# Residue replacements in a minibinder against a Gigaspora rosea BTB domain-containing protein

Target sequence: MVEFFKNLSNDYLELLNDNEDFNVIIKVNESTSNKIFKVHSAILRKRSLYFRNELTNTNSDKNNIKTINLNHVSIEQFEIIIKYIYGGIFSLDGLDVSFIFEIMLVAYEFFLEELGKFLETFLIEEKASWLRLHFTHIYKLSFKKIRPKGYKIGVMIS

Starting binder: MFPFLSPAERRRLERRRRVTLRLFLRVIVREIRYYNYRRRNHGIDDREYLERLKSDYDQAYRFLFR

A model of the two together, with the target as the first chain:
């Protein structure tokens, strides 16, 4: 059996960017900004149990478009998540440990078990000493309610 | 604090807390394993460090399963 995954992944990433045949609008709302993602129900339902459940419980408008509002993730986080959903891609390059930790939590919240387990394993195997030494910071992040203000993930102004 | 969170938001925050504590328990177990390996194979013996790891584990475990 021969598998042709690379071009398939790239084709689905292109579908995400060309805005053709979309039937779902995802609004990601931050404190001072938002971003709209024009996306496809079939892909979301198959890749994420979270979106499968949300789309089942959401009515279409008169144009056959379903709208989902996300208030608990940042635009930056969701840009990474949606690329993983569509193309199965993720890169650790340029990401600090706190951001990787937050993405792990977001992945689990969207029932993206493969990504969540990958990031959890990476943190344990490659960043264990850092995590232990920064325990208080990371633990506080787990209690943080995501705010619609312009705060960056992993940073809190007290 | 509790009264101003919806049940759905509280469940989400509790899940974040449980995942985070699980991560730290696994990190500490890994640190203990590597400490024991280094002790047995390279003669390193830092009892104070080992006791701190055990204390951190016990504290995190009690948070997770209290």
């Amino acid at each position: 059996m021969v598998e042709f995954f690379k071009n398939l992944s790239n084709d689905y990433l292109e579908l995400l960017n060309d805005n053709e045949d979309f039937n779902v609008i995802i609004k990601v709302n931050e404190s001072t900004s938002n971003k709209i993602f024009k996306v496809h129900s079939a892909i979301l339902r198959k890749r994420s149990l979270y979106f499968r459940n949300e789309l089942t419980n959401t009515n279409s408008d008169k144009n056959n478009i379903k709208t989902i509002n996300l208030n608990h993730v940042s635009i930056e986080q969701f840009e990474i998540i949606i690329k993983y959903i569509y193309g199965g891609i993720f890169s650790l390059d340029g990401l600090d440990v706190s951001f990787i930790f937050e993405i792990m939590l977001v992945a689990y919240e969207f029932f993206l078990e493969e990504l969540g387990k990958f990031l959890e394993t990476f943190l344990i195997e490659e960043k264990a000493s850092w995590l232990r030494l920064h325990f208080t910071h990371i633990y506080k992040l787990s209690f943080k309610k995501i705010r619609p203000k312009g705060y960056k993930i992993g940073v809190m102004i007290s | 604090m509790f009264p101003f969170l919806s049940p759905a938001e509280r469940r989400r925050l509790e899940r974040r807390r449980r995942v985070t504590l699980r991560l730290f328990l696994r990190v500490i177990v890994r640190e203990i394993r590597y400490y024991n390996y280094r002790r047995r194979n390279h003669g390193i013996d830092d009892r104070e460090y080992l006791e701190r790891l055990k204390s951190d584990y016990d504290q995190a475990y009690r948070f997770l399963f209290r």

All structures and binding outcomes here are computer predictions, and none comes from an experiment.

## L21M/E31Y

Binder L21 has no steady target contact, while E31 forms a salt bridge with target R132. Predicted affinity decreases sharply, with no reliable pose. Tyrosine cannot supply the charge for that bridge, though either replacement could be responsible.

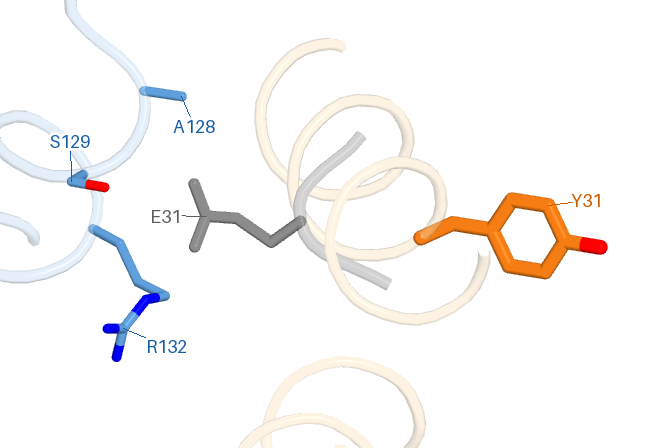
E31Y overlaid on the parent pose near A128, S129 and R132, with the old side chain gray, the new one orange and target residues blue. In every panel, a dashed line is a polar contact in that particular model; the discussion ignores those that don't recur across predictions.

## L23V/E31A

This candidate shortens both E31 and L23, which rests against target F101, L123, I124 and L131. It ranks far worse and has no dependable placement. Valine may underfill this hydrophobic patch, while alanine gives up the salt bridge.

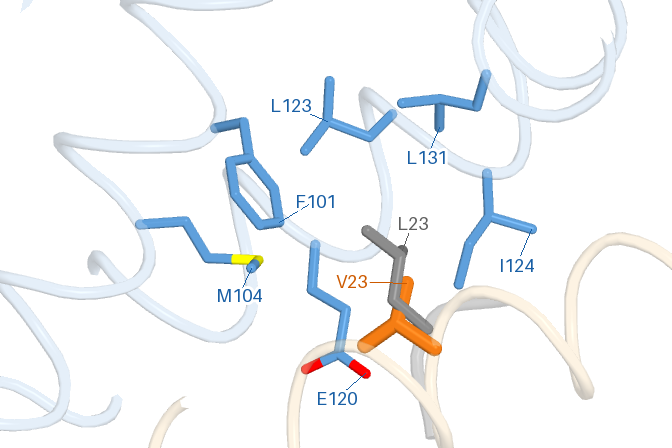
L23V overlaid on the parent pose near target F101, L123, I124 and L131.

## L5E/L21M/Y49H

Binder loop residue L5 lies against target K145, Y49 grazes R132, and L21 has no lasting partner. The candidate comes out far behind in the prediction, its pose uncertain. Such sparse original contacts do not explain the drop.

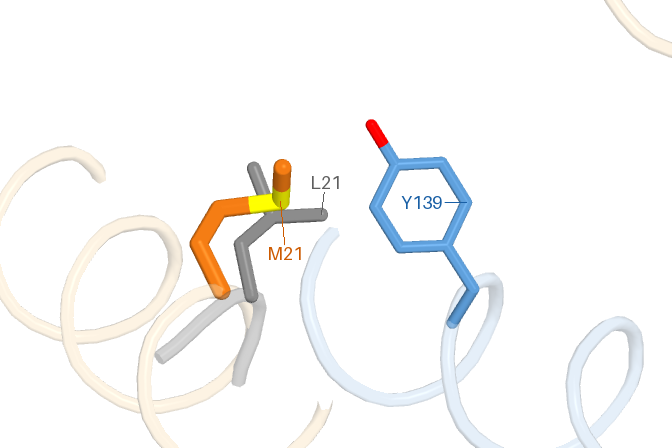
L21M overlaid on the parent pose beside target Y139.

## L21F/F24I/R26L

Alongside L21, this changes F24, which contacts target L131, F135 and I138, and R26, which pairs with E120 and leans on I124. The result is expected to be a weaker binder. In a shifted pose, F21 reaches Y139, but I24 keeps only F135 and L26 only I124. Losing aromatic coverage and a salt bridge plausibly outweighs the gain.

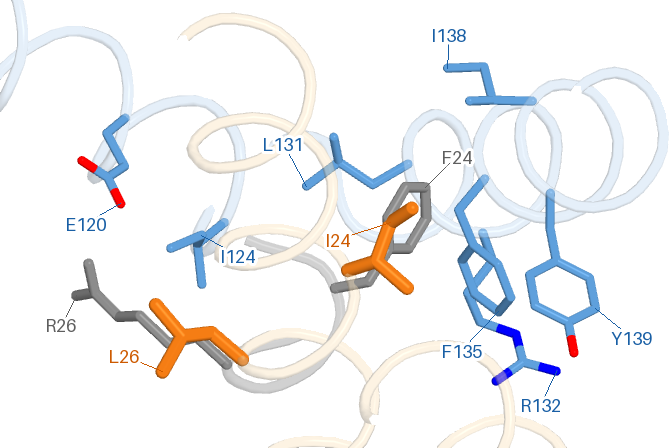
F24I/R26L with target E120, I124, L131, F135 and I138.

## L23V/R30I

L23 fills the hydrophobic patch, while R30 lies against target I124 and E125 and hydrogen-bonds to their backbone. Predicted affinity decreases greatly. The binder adopts a different pose where neither new residue holds a contact, perhaps because valine has less reach and isoleucine cannot donate side-chain hydrogen bonds.

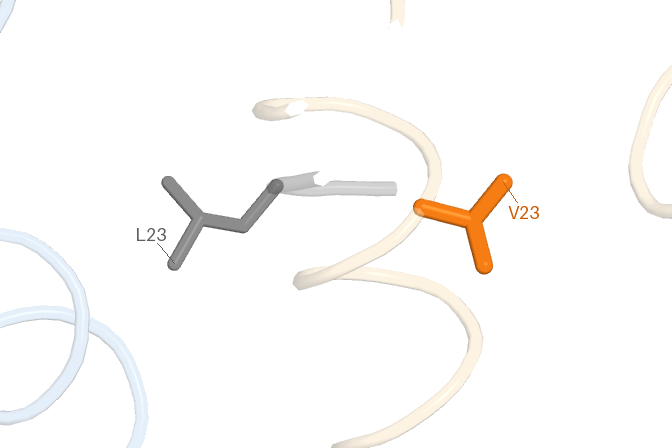
L23V with the old binder overlaid on the new pose, and no target residue close enough to draw.

## T20H/R22I/R30K

Binder T20 sits against target F101 and S142, R22 pairs with E120, and R30 holds the I124/E125 backbone. The candidate ranks much worse, without a trustworthy pose. Histidine may crowd the threonine site, although the other replacements cloud that reading.

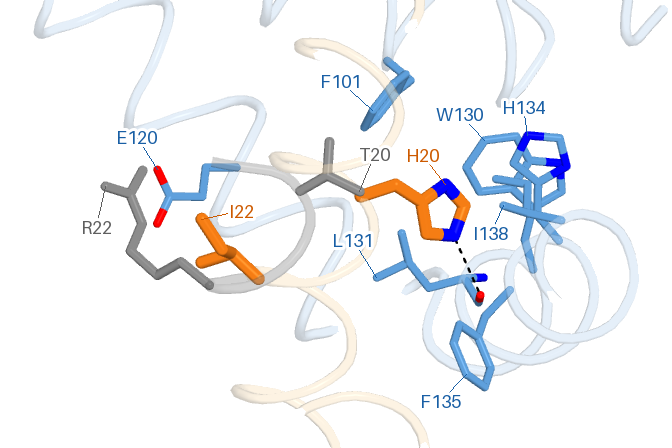
T20H/R22I with target residues including F101, E120 and F135.

## L5N/V27P/R30E

Here V27, which touches target I124 and A128, changes along with L5 at K145 and R30 at I124/E125. A much weaker binder is expected, and no pose is convincing. Proline probably disrupts the first helix, and glutamate could repel target E125.

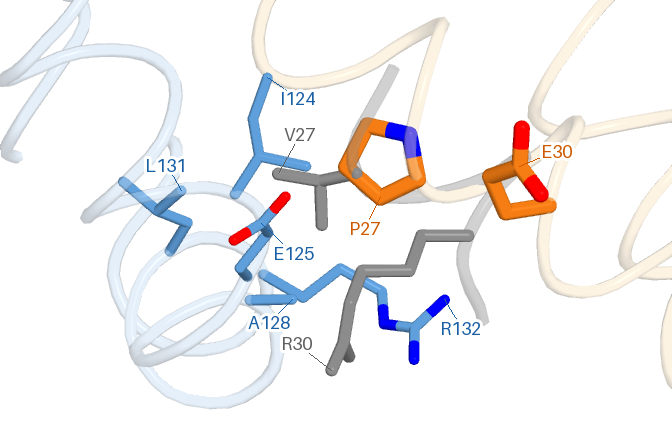
V27P/R30E with target I124, E125 and A128.

## R22E/E31F/F63Q

Binder R22 and E31 bridge to target E120 and R132 respectively, while F63 brushes Y139. The prediction puts this candidate far behind, with an unreliable pose. Both salt bridges become impossible, and E22 may repel E120.

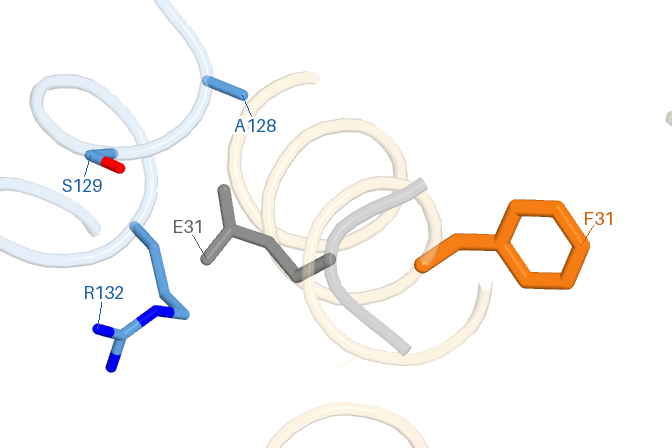
E31F overlaid on the parent pose near target A128, S129 and R132.

## L5I/R22K

These conservative replacements affect L5, against target K145, and R22, paired with E120. Predicted affinity is essentially unchanged, so the starting design remains the parent sequence. I5 keeps K145, K22 has no stable contact, and binder E9 gains a hydrogen bond to target H72. The R22 bridge appears dispensable.

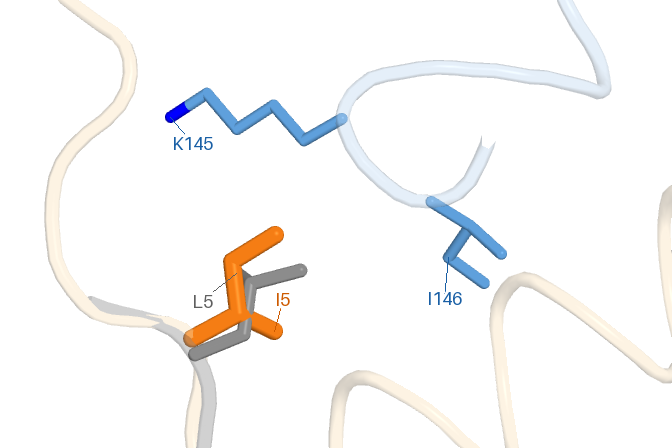
L5I near target K145 and I146, with the old binder overlaid on the new pose.

## R22K/I44E/Y49M

Besides the E120 partner R22, this changes binder I44, a loop residue without steady target contact, and Y49, which skims R132. It ranks far worse and cannot be placed confidently. R22K is tolerated alongside L5I, so suspicion falls on the other replacements, perhaps through the binder's own fold.

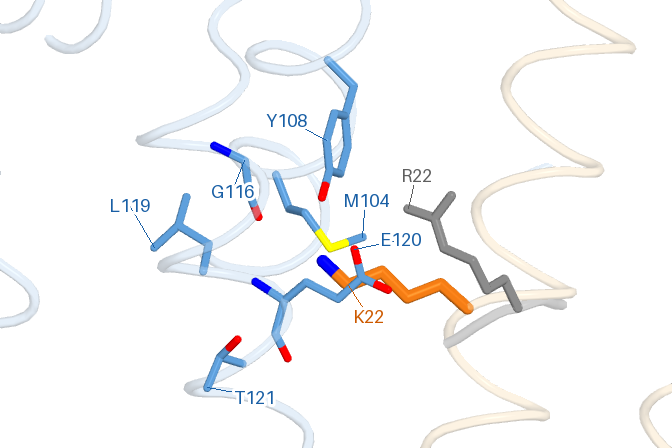
R22K overlaid on the parent pose near target Y108 and E120.

## T20F/L53F

T20 touches target F101 and S142, while L53, on the second helix, touches R132. Predicted affinity decreases steeply, leaving the pose in doubt. Either added ring might be too bulky for its site.

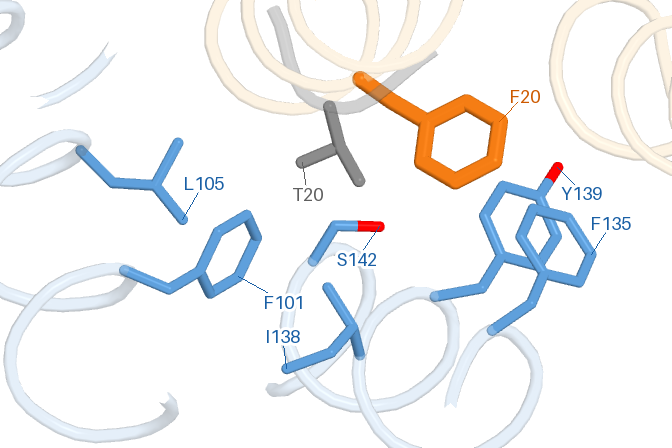
T20F overlaid on the parent pose among target F101, L105, Y139 and S142.

## T20S/R22K/R26L

This candidate trims T20, next to target F101 and S142, and replaces both arginines that pair with E120. It comes out behind in the prediction. The pose shifts, S20 makes only glancing contacts, K22 has no steady partner, and L26 keeps just I124. Looser packing and the missing E120 bridges are likely causes.

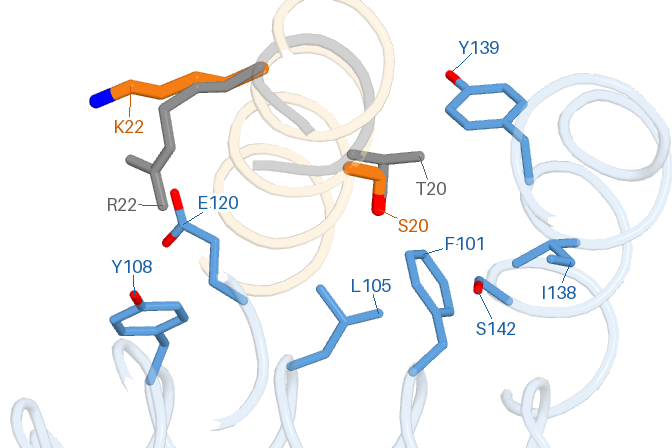
T20S/R22K with target F101, E120 and S142.

## R16Q/L53M

Binder R16 bridges to target E102 and E109, lies on L105 and hydrogen-bonds to the L141 backbone, while L53 touches R132. The candidate is expected to be a far weaker binder, with no credible pose. Neutral glutamine probably suits this acidic area poorly, though L53M may contribute.

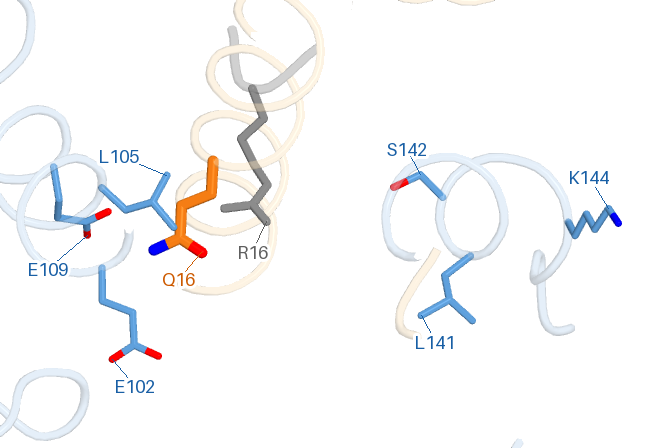
R16Q with target E102, L105, E109 and L141.

## R12N/R22H

R12 touches target H72 and pairs with E109, while R22 pairs with E120. The ranking stays about level, and neither replacement is kept. The pose shifts, N12 still touches E109, and H22 has no steady contact. Binder R16 also loses its E102 bridge, suggesting that these particular charge pairs are optional.

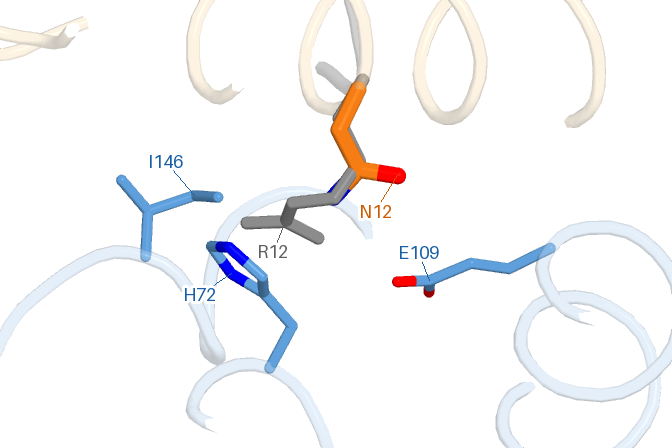
R12N with target H72, E109 and I146.

## R12Y/R15G/R16Q

Binder R12 and R16 both pair with target E109, while R15 contacts Y108 and F111 and hydrogen-bonds to the Y108 backbone. Predicted affinity decreases substantially. Y12 touches E109, K145 and I146, G15 has no steady contact, and Q16 retains only L105. Stripping this much positive charge probably hurts, and glycine may loosen the helix.

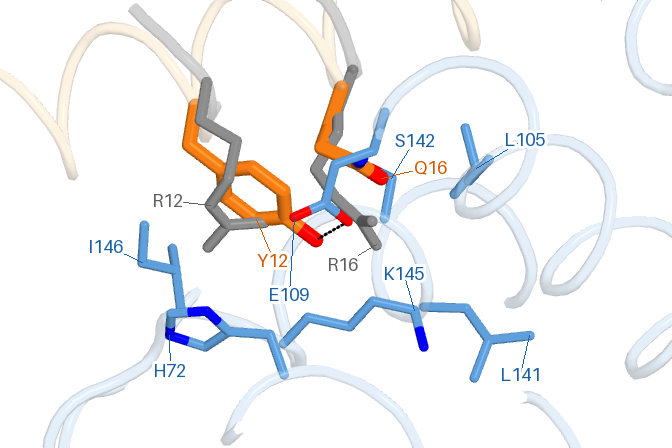
R12Y/R16Q with target H72, L105, E109, K145 and I146.

## R30H/A60I

R30 holds target I124 and E125, while A60, on the second helix, has no steady target contact. This candidate ranks far better and becomes the parent sequence. H30 still lies against I124 and E125, and I60 lightly touches F135. Histidine may fit more compactly and isoleucine may support the helix pair, but these modest contact changes do not explain so large a gain or assign it to either replacement.

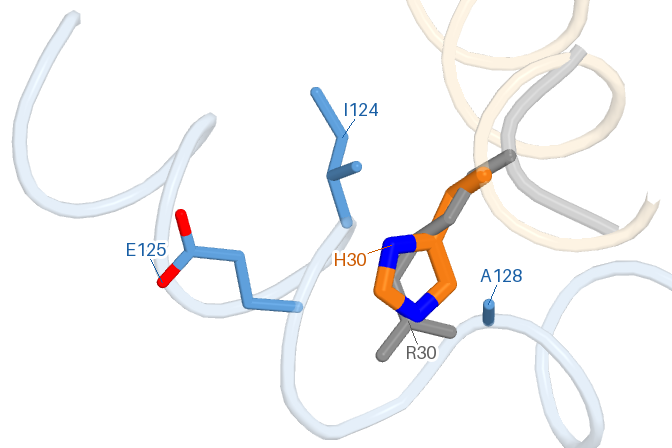
R30H with target I124, E125 and A128.

## L13A/V27A/F63L

In the new parent sequence, L13 contacts target F143, V27 contacts I124, A128 and R132, and F63 contacts Y139. The candidate is expected to be a stronger binder, and all its replacements are kept. A13 only grazes F143, A27 retains A128, and L63 retains Y139. Binder F4, L23 and I28 gain contacts with target Y151, L131 and R132 respectively, so the smaller side chains may let the binder settle more snugly.

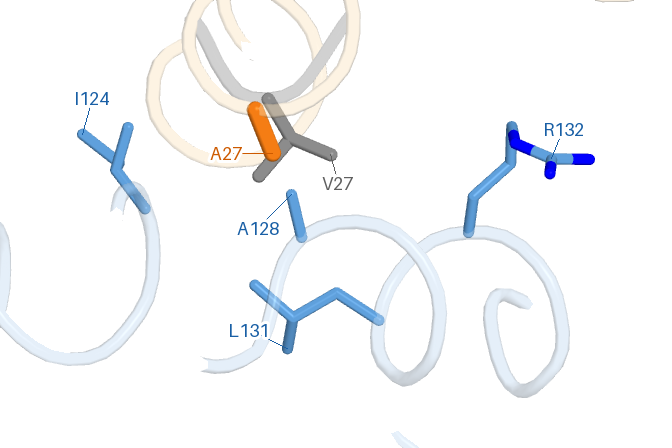
V27A with target I124, A128, L131 and R132.

## What the predictions favor at this target

The best design carries L13A/V27A/R30H/A60I/F63L. It ranks far better than the start, and its interface is modelled with confidence.

Final binder: MFPFLSPAERRRAERRRRVTLRLFLRAIVHEIRYYNYRRRNHGIDDREYLERLKSDYDQIYRLLFR

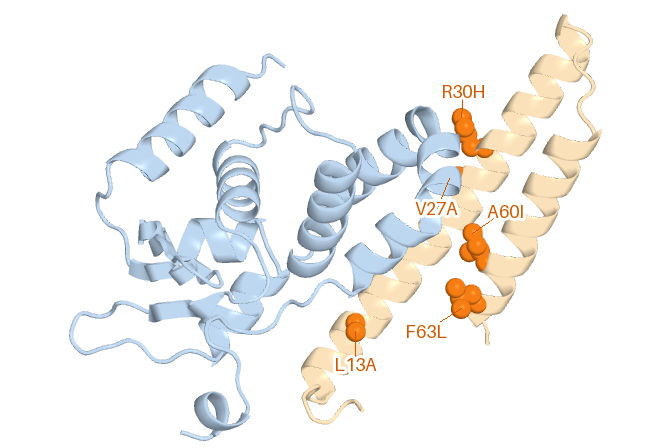
The final complex, with the target pale blue, the binder pale orange and side chains that differ from the start as orange spheres.

The predictions favor a first helix with a hydrophobic center: L23 against target F101, M104, L123, I124 and L131, and aromatic F24 against L131, F135 and I138. Nearby, modestly sized T20 meets F101, Y139 and S142, and small A27 faces A128. From the second helix, aliphatic I60 and L63 cover target F135 and Y139.

Around this center, complementary polar residues are favored: binder R16 at target E109, R26 at E120, E31 and D56 at R132, and H30 hydrogen-bonded to the E125 backbone. Binder positions 5, 12 and 22 tolerate some change.

The predictions argue against rings at position 20, shrinking L23 or F24, proline or glycine in the first helix, and neutralizing R16, R26 or E31. Every candidate combines replacements, so each of these preferences is an inference from grouped changes.